# Side-chain changes in an antibody Fv against a Microbacterium LSM domain-containing protein

The site on this LSM domain-containing protein from Microbacterium posed a mixed chemical problem. Its strands carried hydrophobic side chains, while acidic residues lay among them and in the adjoining loops. An antibody had to cover the greasy patches while leaving nearby carboxylates and backbone groups with either water or a hydrogen-bond partner.

Target sequence: MGAFRKVLLLRTVIVNLTDGSSISGVLYRDPGNLIVLKNATYFEPGAEPAPLDGDTVIDRAQVLFVQAP

Starting Fv: VH: QVQLVQSGAEVKKPGSSVKVSCKASGGLRSAGNLSWVRQAPGQGLEWMGWIIPAYDVTNYAQKFQGRVIITADESSNTAYMELNSLKSEDTAVYYCAKLLRVVEIRSKTSKRRDSDIWGQGTMVTVSS VL: DIVLTQTPLSLPVSLGDQASISCRSSQSVVTLFGIQYLHWYLQKPGQSPKLLIYKVSNRFSGVPDRFSGSGSGTDFTLKISRVEAEDLGVYFCSQNDDLNIYTFGAGTKLELK

Predicted complex (target, then binder):
Amino acid sequence: MGAFRKVLLLRTVIVNLTDGSSISGVLYRDPGNLIVLKNATYFEPGAEPAPLDGDTVIDRAQVLFVQAP
Amino acid sequence: QVQLVQSGAEVKKPGSSVKVSCKASGGLRSAGNLSWVRQAPGQGLEWMGWIIPAYDVTNYAQKFQGRVIITADESSNTAYMELNSLKSEDTAVYYCAKLLRVVEIRSKTSKRRDSDIWGQGTMVTVSS
Amino acid sequence: DIVLTQTPLSLPVSLGDQASISCRSSQSVVTLFGIQYLHWYLQKPGQSPKLLIYKVSNRFSGVPDRFSGSGSGTDFTLKISRVEAEDLGVYFCSQNDDLNIYTFGAGTKLELK
Repeated sequence: MGAFRKVLLLRTVIVNLTDGSSISGVLYRDPGNLIVLKNATYFEPGAEPAPLDGDTVIDRAQVLFVQAP
Repeated sequence: QVQLVQSGAEVKKPGSSVKVSCKASGGLRSAGNLSWVRQAPGQGLEWMGWIIPAYDVTNYAQKFQGRVIITADESSNTAYMELNSLKSEDTAVYYCAKLLRVVEIRSKTSKRRDSDIWGQGTMVTVSS
Repeated sequence: DIVLTQTPLSLPVSLGDQASISCRSSQSVVTLFGIQYLHWYLQKPGQSPKLLIYKVSNRFSGVPDRFSGSGSGTDFTLKISRVEAEDLGVYFCSQNDDLNIYTFGAGTKLELK
């Protein structure tokens, strides 16, 4: 997850998590060990996508990898 | 909605390998993160590793690193656990399971589904 | 690795008794946002384990309210207010980390006196 802040800030990203779920949204900030997304949608395998209101805060330790479509 | 169905019991000799299958009805990708857990007769549960089939990413317990290979075949909706260099202490029931997820997100509207789905178990007996 | 120590290993009861099972972790299980991924399973003879309580105190779907969980940090308790025949079996505590690496306690056998 190195220096992705420089490359991906303010872009729409897909954050892929250790439980196999993912969250798409705009990478707004990544303070310390956190990732903050705006306009996020949560995807869990076998479920319908769920919009998330407000800021979405994710612990970086739970992230497998990040994509920028 | 996901059901996990495992292959039948096996009897193996020490030094050989076993490959247990776990078919995910409703789709392997829908399982998300799929774990393998074993239980020796009369003993507790021991987590072996997981796979995320959508990404073909695995994570193994340190005890099994180098002996276990967990794979997934999306065309058949089946995951596999292969354990090599079998010893008598590997005699156990082997489960595939979709365990409770650990990932936590903070949002005003997030409501996450929790799951606890286990296969029926596969007895593997290692004897000379 | 986090080690979970359960006590007692065997708990003989009469139907209608209250039962209490302890799980102690070798280090704190508190994670980000104060979440504790400490769970309880019941395994009946010849069956797969089934989740009862997740994240310390939340009952899983379909679990009767006679089951309750409590605790914090390193010390956790499962209580059954009135033991029924269907509650007999082996109880395991478990924990997982952010990478979904799991460990389990050795189990507590709830059995009739």

All structures and outcomes here came from computation, and none from an assay. Binder residues are labelled VH or VL, with sequential numbering along each chain. Each mutant was made from the best design so far, called the reference, and compared with it.

## VL D98Q and VL N100D

Together, VL D98Q and VL N100D in CDR-L3 are expected to hurt. In the reference, VL D98 lay against target A61 and Q62, near the like charge of target D59, and its backbone hydrogen-bonded to target T18. VL N100 also bonded to that threonine.

The mutant could not be placed reliably on the target. Removing one carboxylate while adding another nearby may have preserved the repulsion and cost a hydrogen-bond donor, but the two changes were not separated.

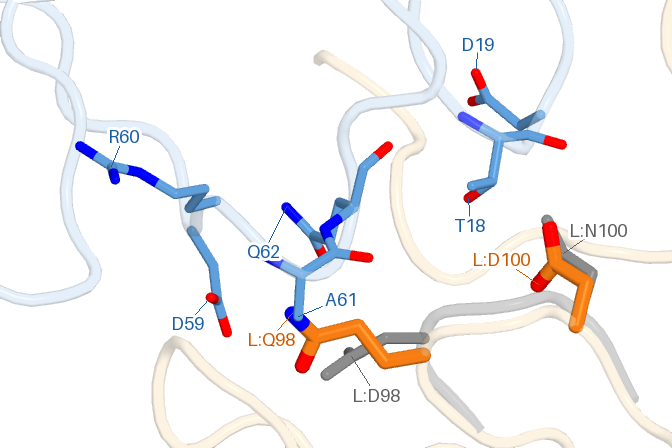
VL D98Q and VL N100D laid onto the reference pose near target T18, D59, A61 and Q62, with old side chains gray, new ones orange and target residues blue. The close-ups each come from a single predicted structure, whose polar contacts are dashed; a bond that most other predictions lack is treated as absent in the text.

## VH E104D and VH S110D

The CDR-H3 pair VH E104D and VH S110D is also expected to hurt. VH E104 had used its backbone to bond to target Q62, while VH S110 only grazed target L52. No dependable pose emerged for the mutant. Extra negative charge may have suited this acidic site poorly, though shortening the glutamate could also have disturbed the loop.

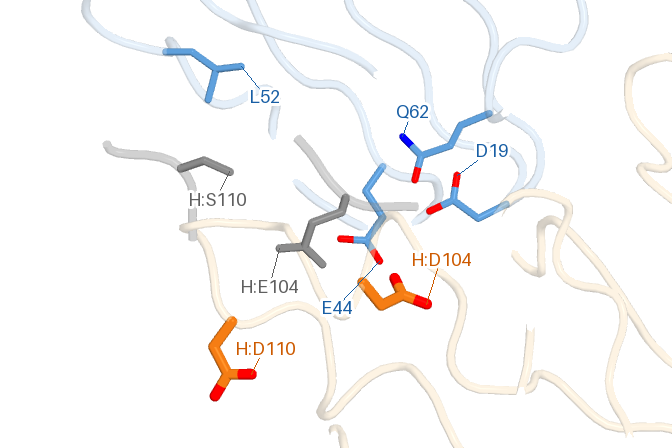
VH E104D and VH S110D laid onto the reference pose, with target D19, E44, L52 and Q62.

## VH N33S

On its own, VH N33S in CDR-H1 is expected to hurt. The asparagine had hydrogen-bonded to the backbone of target T18 and rested against target D19. Serine was plausibly too short to reach the same partner, although the mutant's position was too uncertain to confirm this.

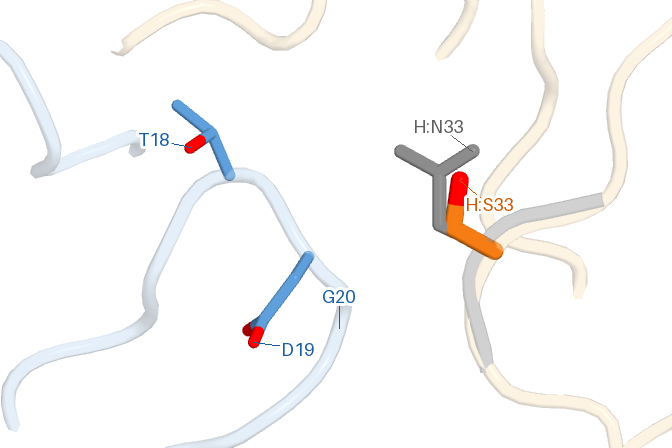
VH N33S beside target T18, D19 and G20.

## VH R106L

Little difference is expected from VH R106L in CDR-H3, and the change was not kept. Arginine and leucine made the same backbone-to-backbone hydrogen bond with target V57. A contact made through the main chain can survive a very different side chain, which probably explained the tolerance.

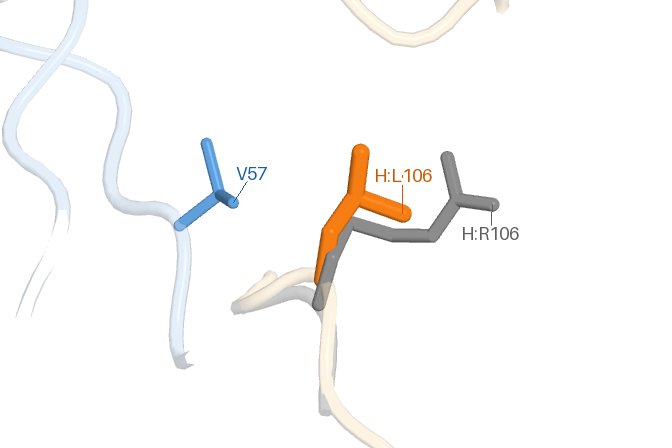
VH R106L beside target V57.

## VH Y55D

The CDR-H2 change VH Y55D is expected to hurt. Tyrosine had hydrogen-bonded to target N16 and leaned on both that residue and target F65. The aspartate mutant had no trustworthy placement. A short, charged side chain was probably a poor substitute for a ring next to phenylalanine.

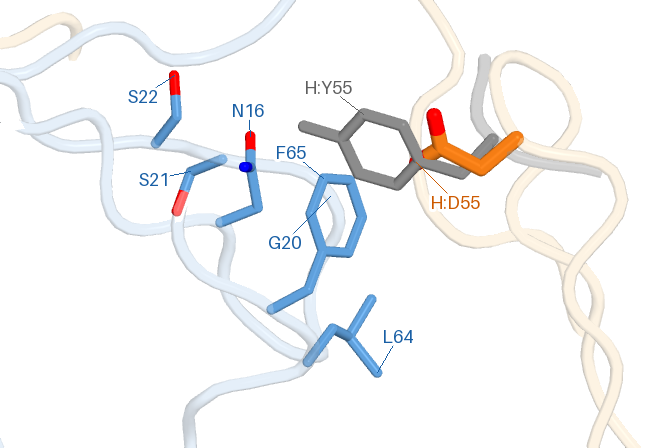
VH Y55D laid onto the reference pose, near target N16, L64 and F65.

## VL L99R

VL L99R in CDR-L3 is expected to help greatly, and this mutant became the reference. Both leucine and arginine only brushed target T18 and A61, so the local contacts did not explain the gain.

Elsewhere, VH E104 gained a main-chain hydrogen bond with target D59, despite bringing their like charges close, and VH I105 met target I58. VH V103 lost its packing against target L17 and Q62, as did VL L32 against target L34. The added positive charge may have complemented the acidic surface from a distance, but that remained an inference.

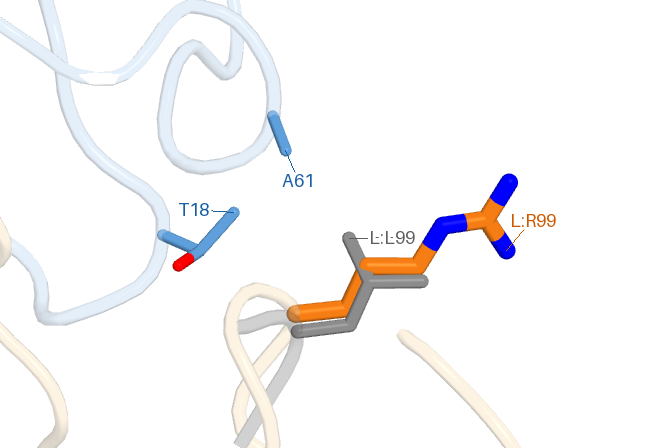
VL L99R near target T18 and A61.

## VL F33Y

Adding a hydroxyl in CDR-L1 through VL F33Y is expected to hurt badly. Phenylalanine had sat against target L34 and V57, and the mutant yielded no reliable complex. Those aliphatic side chains offered no hydrogen-bond partner, so the hydroxyl may have been costly to bury or simply too bulky.

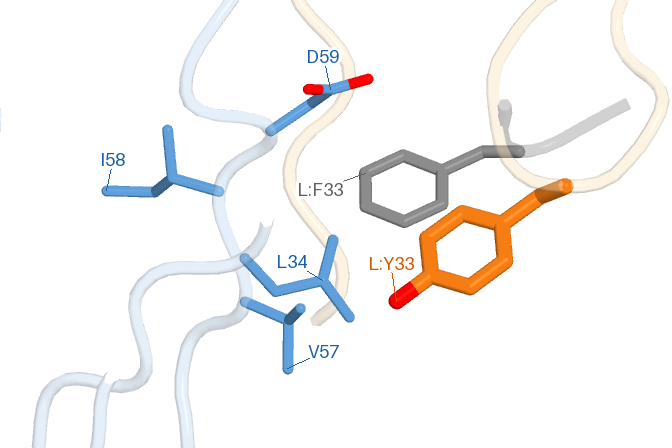
VL F33Y with target L34, V57, I58 and D59.

## VH K108P

VH K108P in CDR-H3 is expected to hurt. Lysine had lain against target D53 and shared a backbone-to-backbone hydrogen bond with it. Proline only skimmed target D53 and D55, although VH S107 gained packing against target L52. Proline lacks an amide hydrogen and restricts the main chain, either of which could have cost the bond.

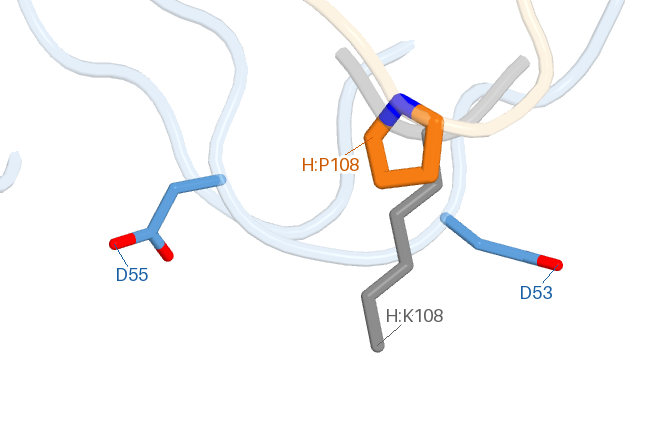
VH K108P near target D53 and D55.

## VH I52Q and VH T109Y

Combining VH I52Q in CDR-H2 with VH T109Y in CDR-H3 is expected to hurt. Isoleucine had covered target T18 and G20. Glutamine kept the glycine contact and bonded to the backbone of target L17 and T18. Tyrosine traded the threonine's hydrogen bond to the target D53 backbone for packing against target Y42, A50 and L52.

VH N33 also gained a bond to the target G20 backbone, and VH W50 reached target L64. The added contacts did not explain the outcome. Burying a polar amide or losing the threonine's bond may have outweighed them, but neither change was tested alone.

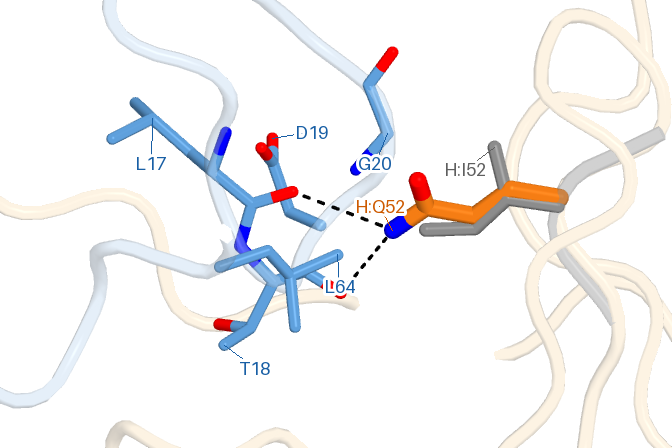
VH I52Q among target L17, T18, G20 and L64.

## VH I52S

The single change VH I52S is expected to hurt severely. Where isoleucine had rested on target T18 and G20, serine offered much less nonpolar surface, and the complex could no longer be modelled with confidence. This suggested that the position needed hydrophobic bulk.

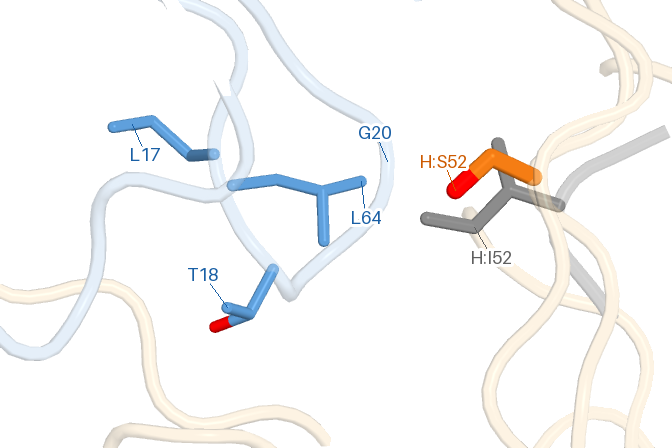
VH I52S with target L17, T18, G20 and L64.

## VH R29G and VL L32F

A mutant carrying VH R29G in CDR-H1 and VL L32F in CDR-L1 is expected to hurt binding greatly. VH R29 had scarcely reached target P45, whereas VL L32 lay against target D59. The new pose was unresolved. Glycine may have loosened its loop, or phenylalanine may have crowded the interface, and the pair could not distinguish these causes.

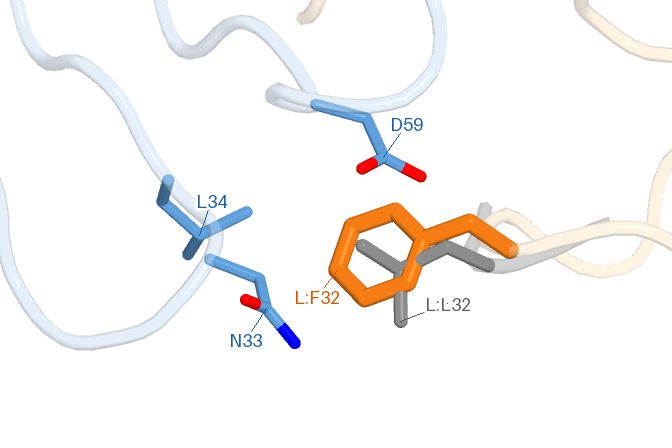
VL L32F beside target N33, L34 and D59.

## VH I52Y and VH S107T

VH I52Y with VH S107T is expected to hurt a great deal. VH I52 had contacted target T18 and G20, while VH S107 made only glancing contact with target L52, D53, D55 and T56. No convincing placement was found. An oversized ring was a plausible cause, consistent with every mutant that replaced VH I52 faring worse, though the threonine could have contributed.

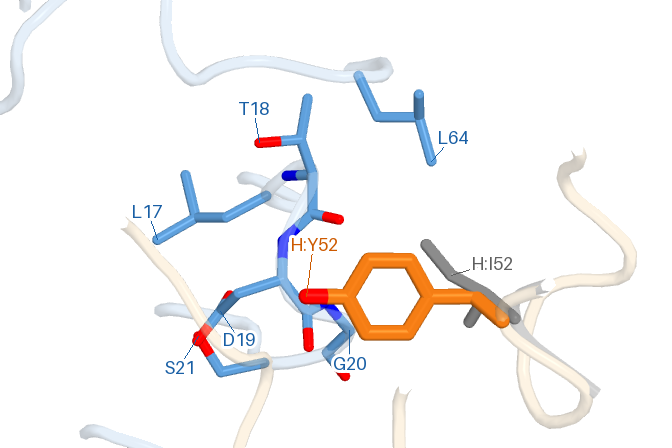
VH I52Y laid onto the reference pose, near target T18, G20, S21 and L64.

## VL D98P

VL D98P is expected to help, and it joined VL L99R in the reference. Proline kept the backbone hydrogen bond to target T18 and the packing against target A61 and Q62, while removing the carboxylate near target D59. Relief of that repulsion, perhaps with a stiffer CDR-L3, was a likely explanation.

Contacts also shifted elsewhere. VH I105 moved from target I58 to target L17, VL F33 picked up target I58, VL L32 reached target N33, and VH V103 eased away from target D19.

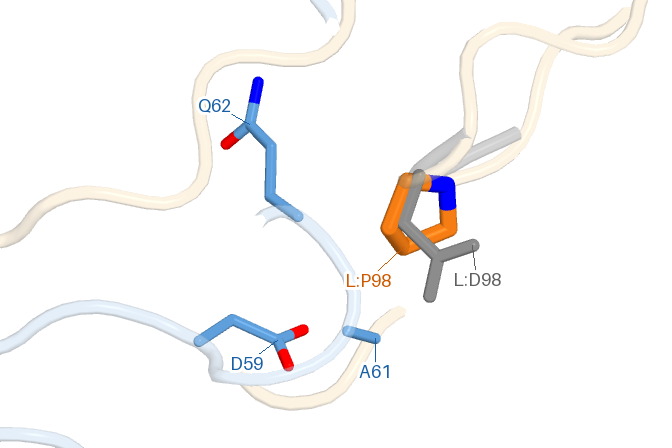
VL D98P with target D59, A61 and Q62.

## VL P98G

Replacing that proline through VL P98G is expected to hurt. Glycine retained the backbone bond to target T18 but lost the packing against target A61 and Q62. Packing also disappeared between VH E104 and target D59, VH I105 and target L17, and VL L32 and target N33. Since both residues were neutral, proline's advantage over glycine probably lay in its contact surface or rigidity.

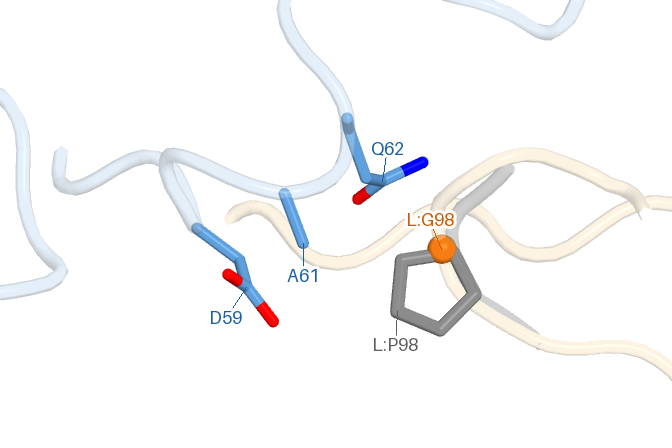
VL P98G near target D59, A61 and Q62.

## VH Y55H and VH V103L

The pairing of VH Y55H and VH V103L is expected to help, and both changes were carried forward. Histidine kept the hydrogen bond to target N16 and the contact with target F65, though it no longer packed against the asparagine. In CDR-H3, valine had only grazed target D19, Y42 and Q62, whereas the longer leucine settled against target Y42.

Meanwhile, VH I105 lost its packing with target L17 and Y42, and VL P98 with target Q62. Leucine's reach or histidine's compact polar ring may have supplied the gain, but neither could be credited alone.

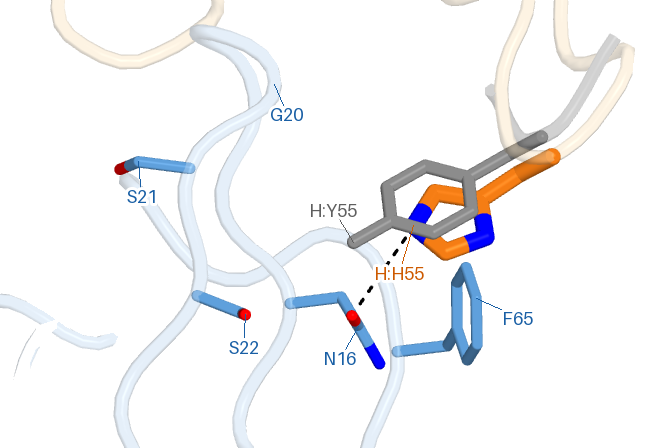
VH Y55H near target N16, S21 and F65.

## VH T109S

VH T109S is expected neither to help nor to hurt, so the reference stood. Threonine had by then only a faint contact with target L52. Serine bonded to the backbone of target P51, while VH R101 lost its hydrogen bond to target Y42. The gain and loss may have offset each other.

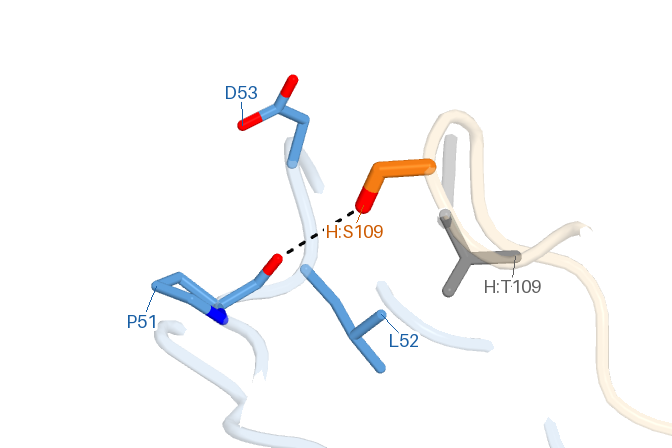
VH T109S beside target P51, L52 and D53.

## The resulting design and what the predictions favored

The best design combined VH Y55H, VH V103L, VL D98P and VL L99R. Its interface was modelled with confidence, and it was predicted to be far better than the starting Fv.

Final Fv: VH: QVQLVQSGAEVKKPGSSVKVSCKASGGLRSAGNLSWVRQAPGQGLEWMGWIIPAHDVTNYAQKFQGRVIITADESSNTAYMELNSLKSEDTAVYYCAKLLRVLEIRSKTSKRRDSDIWGQGTMVTVSS VL: DIVLTQTPLSLPVSLGDQASISCRSSQSVVTLFGIQYLHWYLQKPGQSPKLLIYKVSNRFSGVPDRFSGSGSGTDFTLKISRVEAEDLGVYFCSQNDPRNIYTFGAGTKLELK

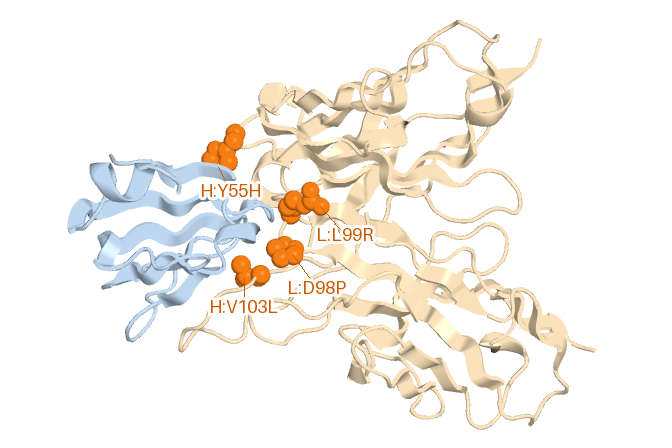
The whole final complex, with the target pale blue, the binder pale orange and side chains that differ from the start as orange spheres.

The predictions favored a binder that surrounded the target's T18 and D19 loop with polar partners and nonpolar cover. VH N33 and VL N100 supplied hydrogen bonds, VH R101 formed salt bridges with target D19 and E44, and VH I52 provided a medium-sized hydrophobe. At VH position 55, they favored a ring able to bond to target N16 while touching target F65.

Along target V57 to D59, the favored CDR-H3 bonded through the backbone of VH E104 and VH R106, with aliphatic side chains at VH positions 103 and 105 covering target Y42, I23 and I58. The light chain did best with phenylalanine at VL position 33 against target L34 and V57, proline at VL position 98 and arginine at VL position 99.

The predictions argued against adding acidic residues near this site, putting a hydroxyl on VL F33, shrinking VH N33 or VH I52 to serine, and placing proline at VH position 108, where the backbone had served as a contact.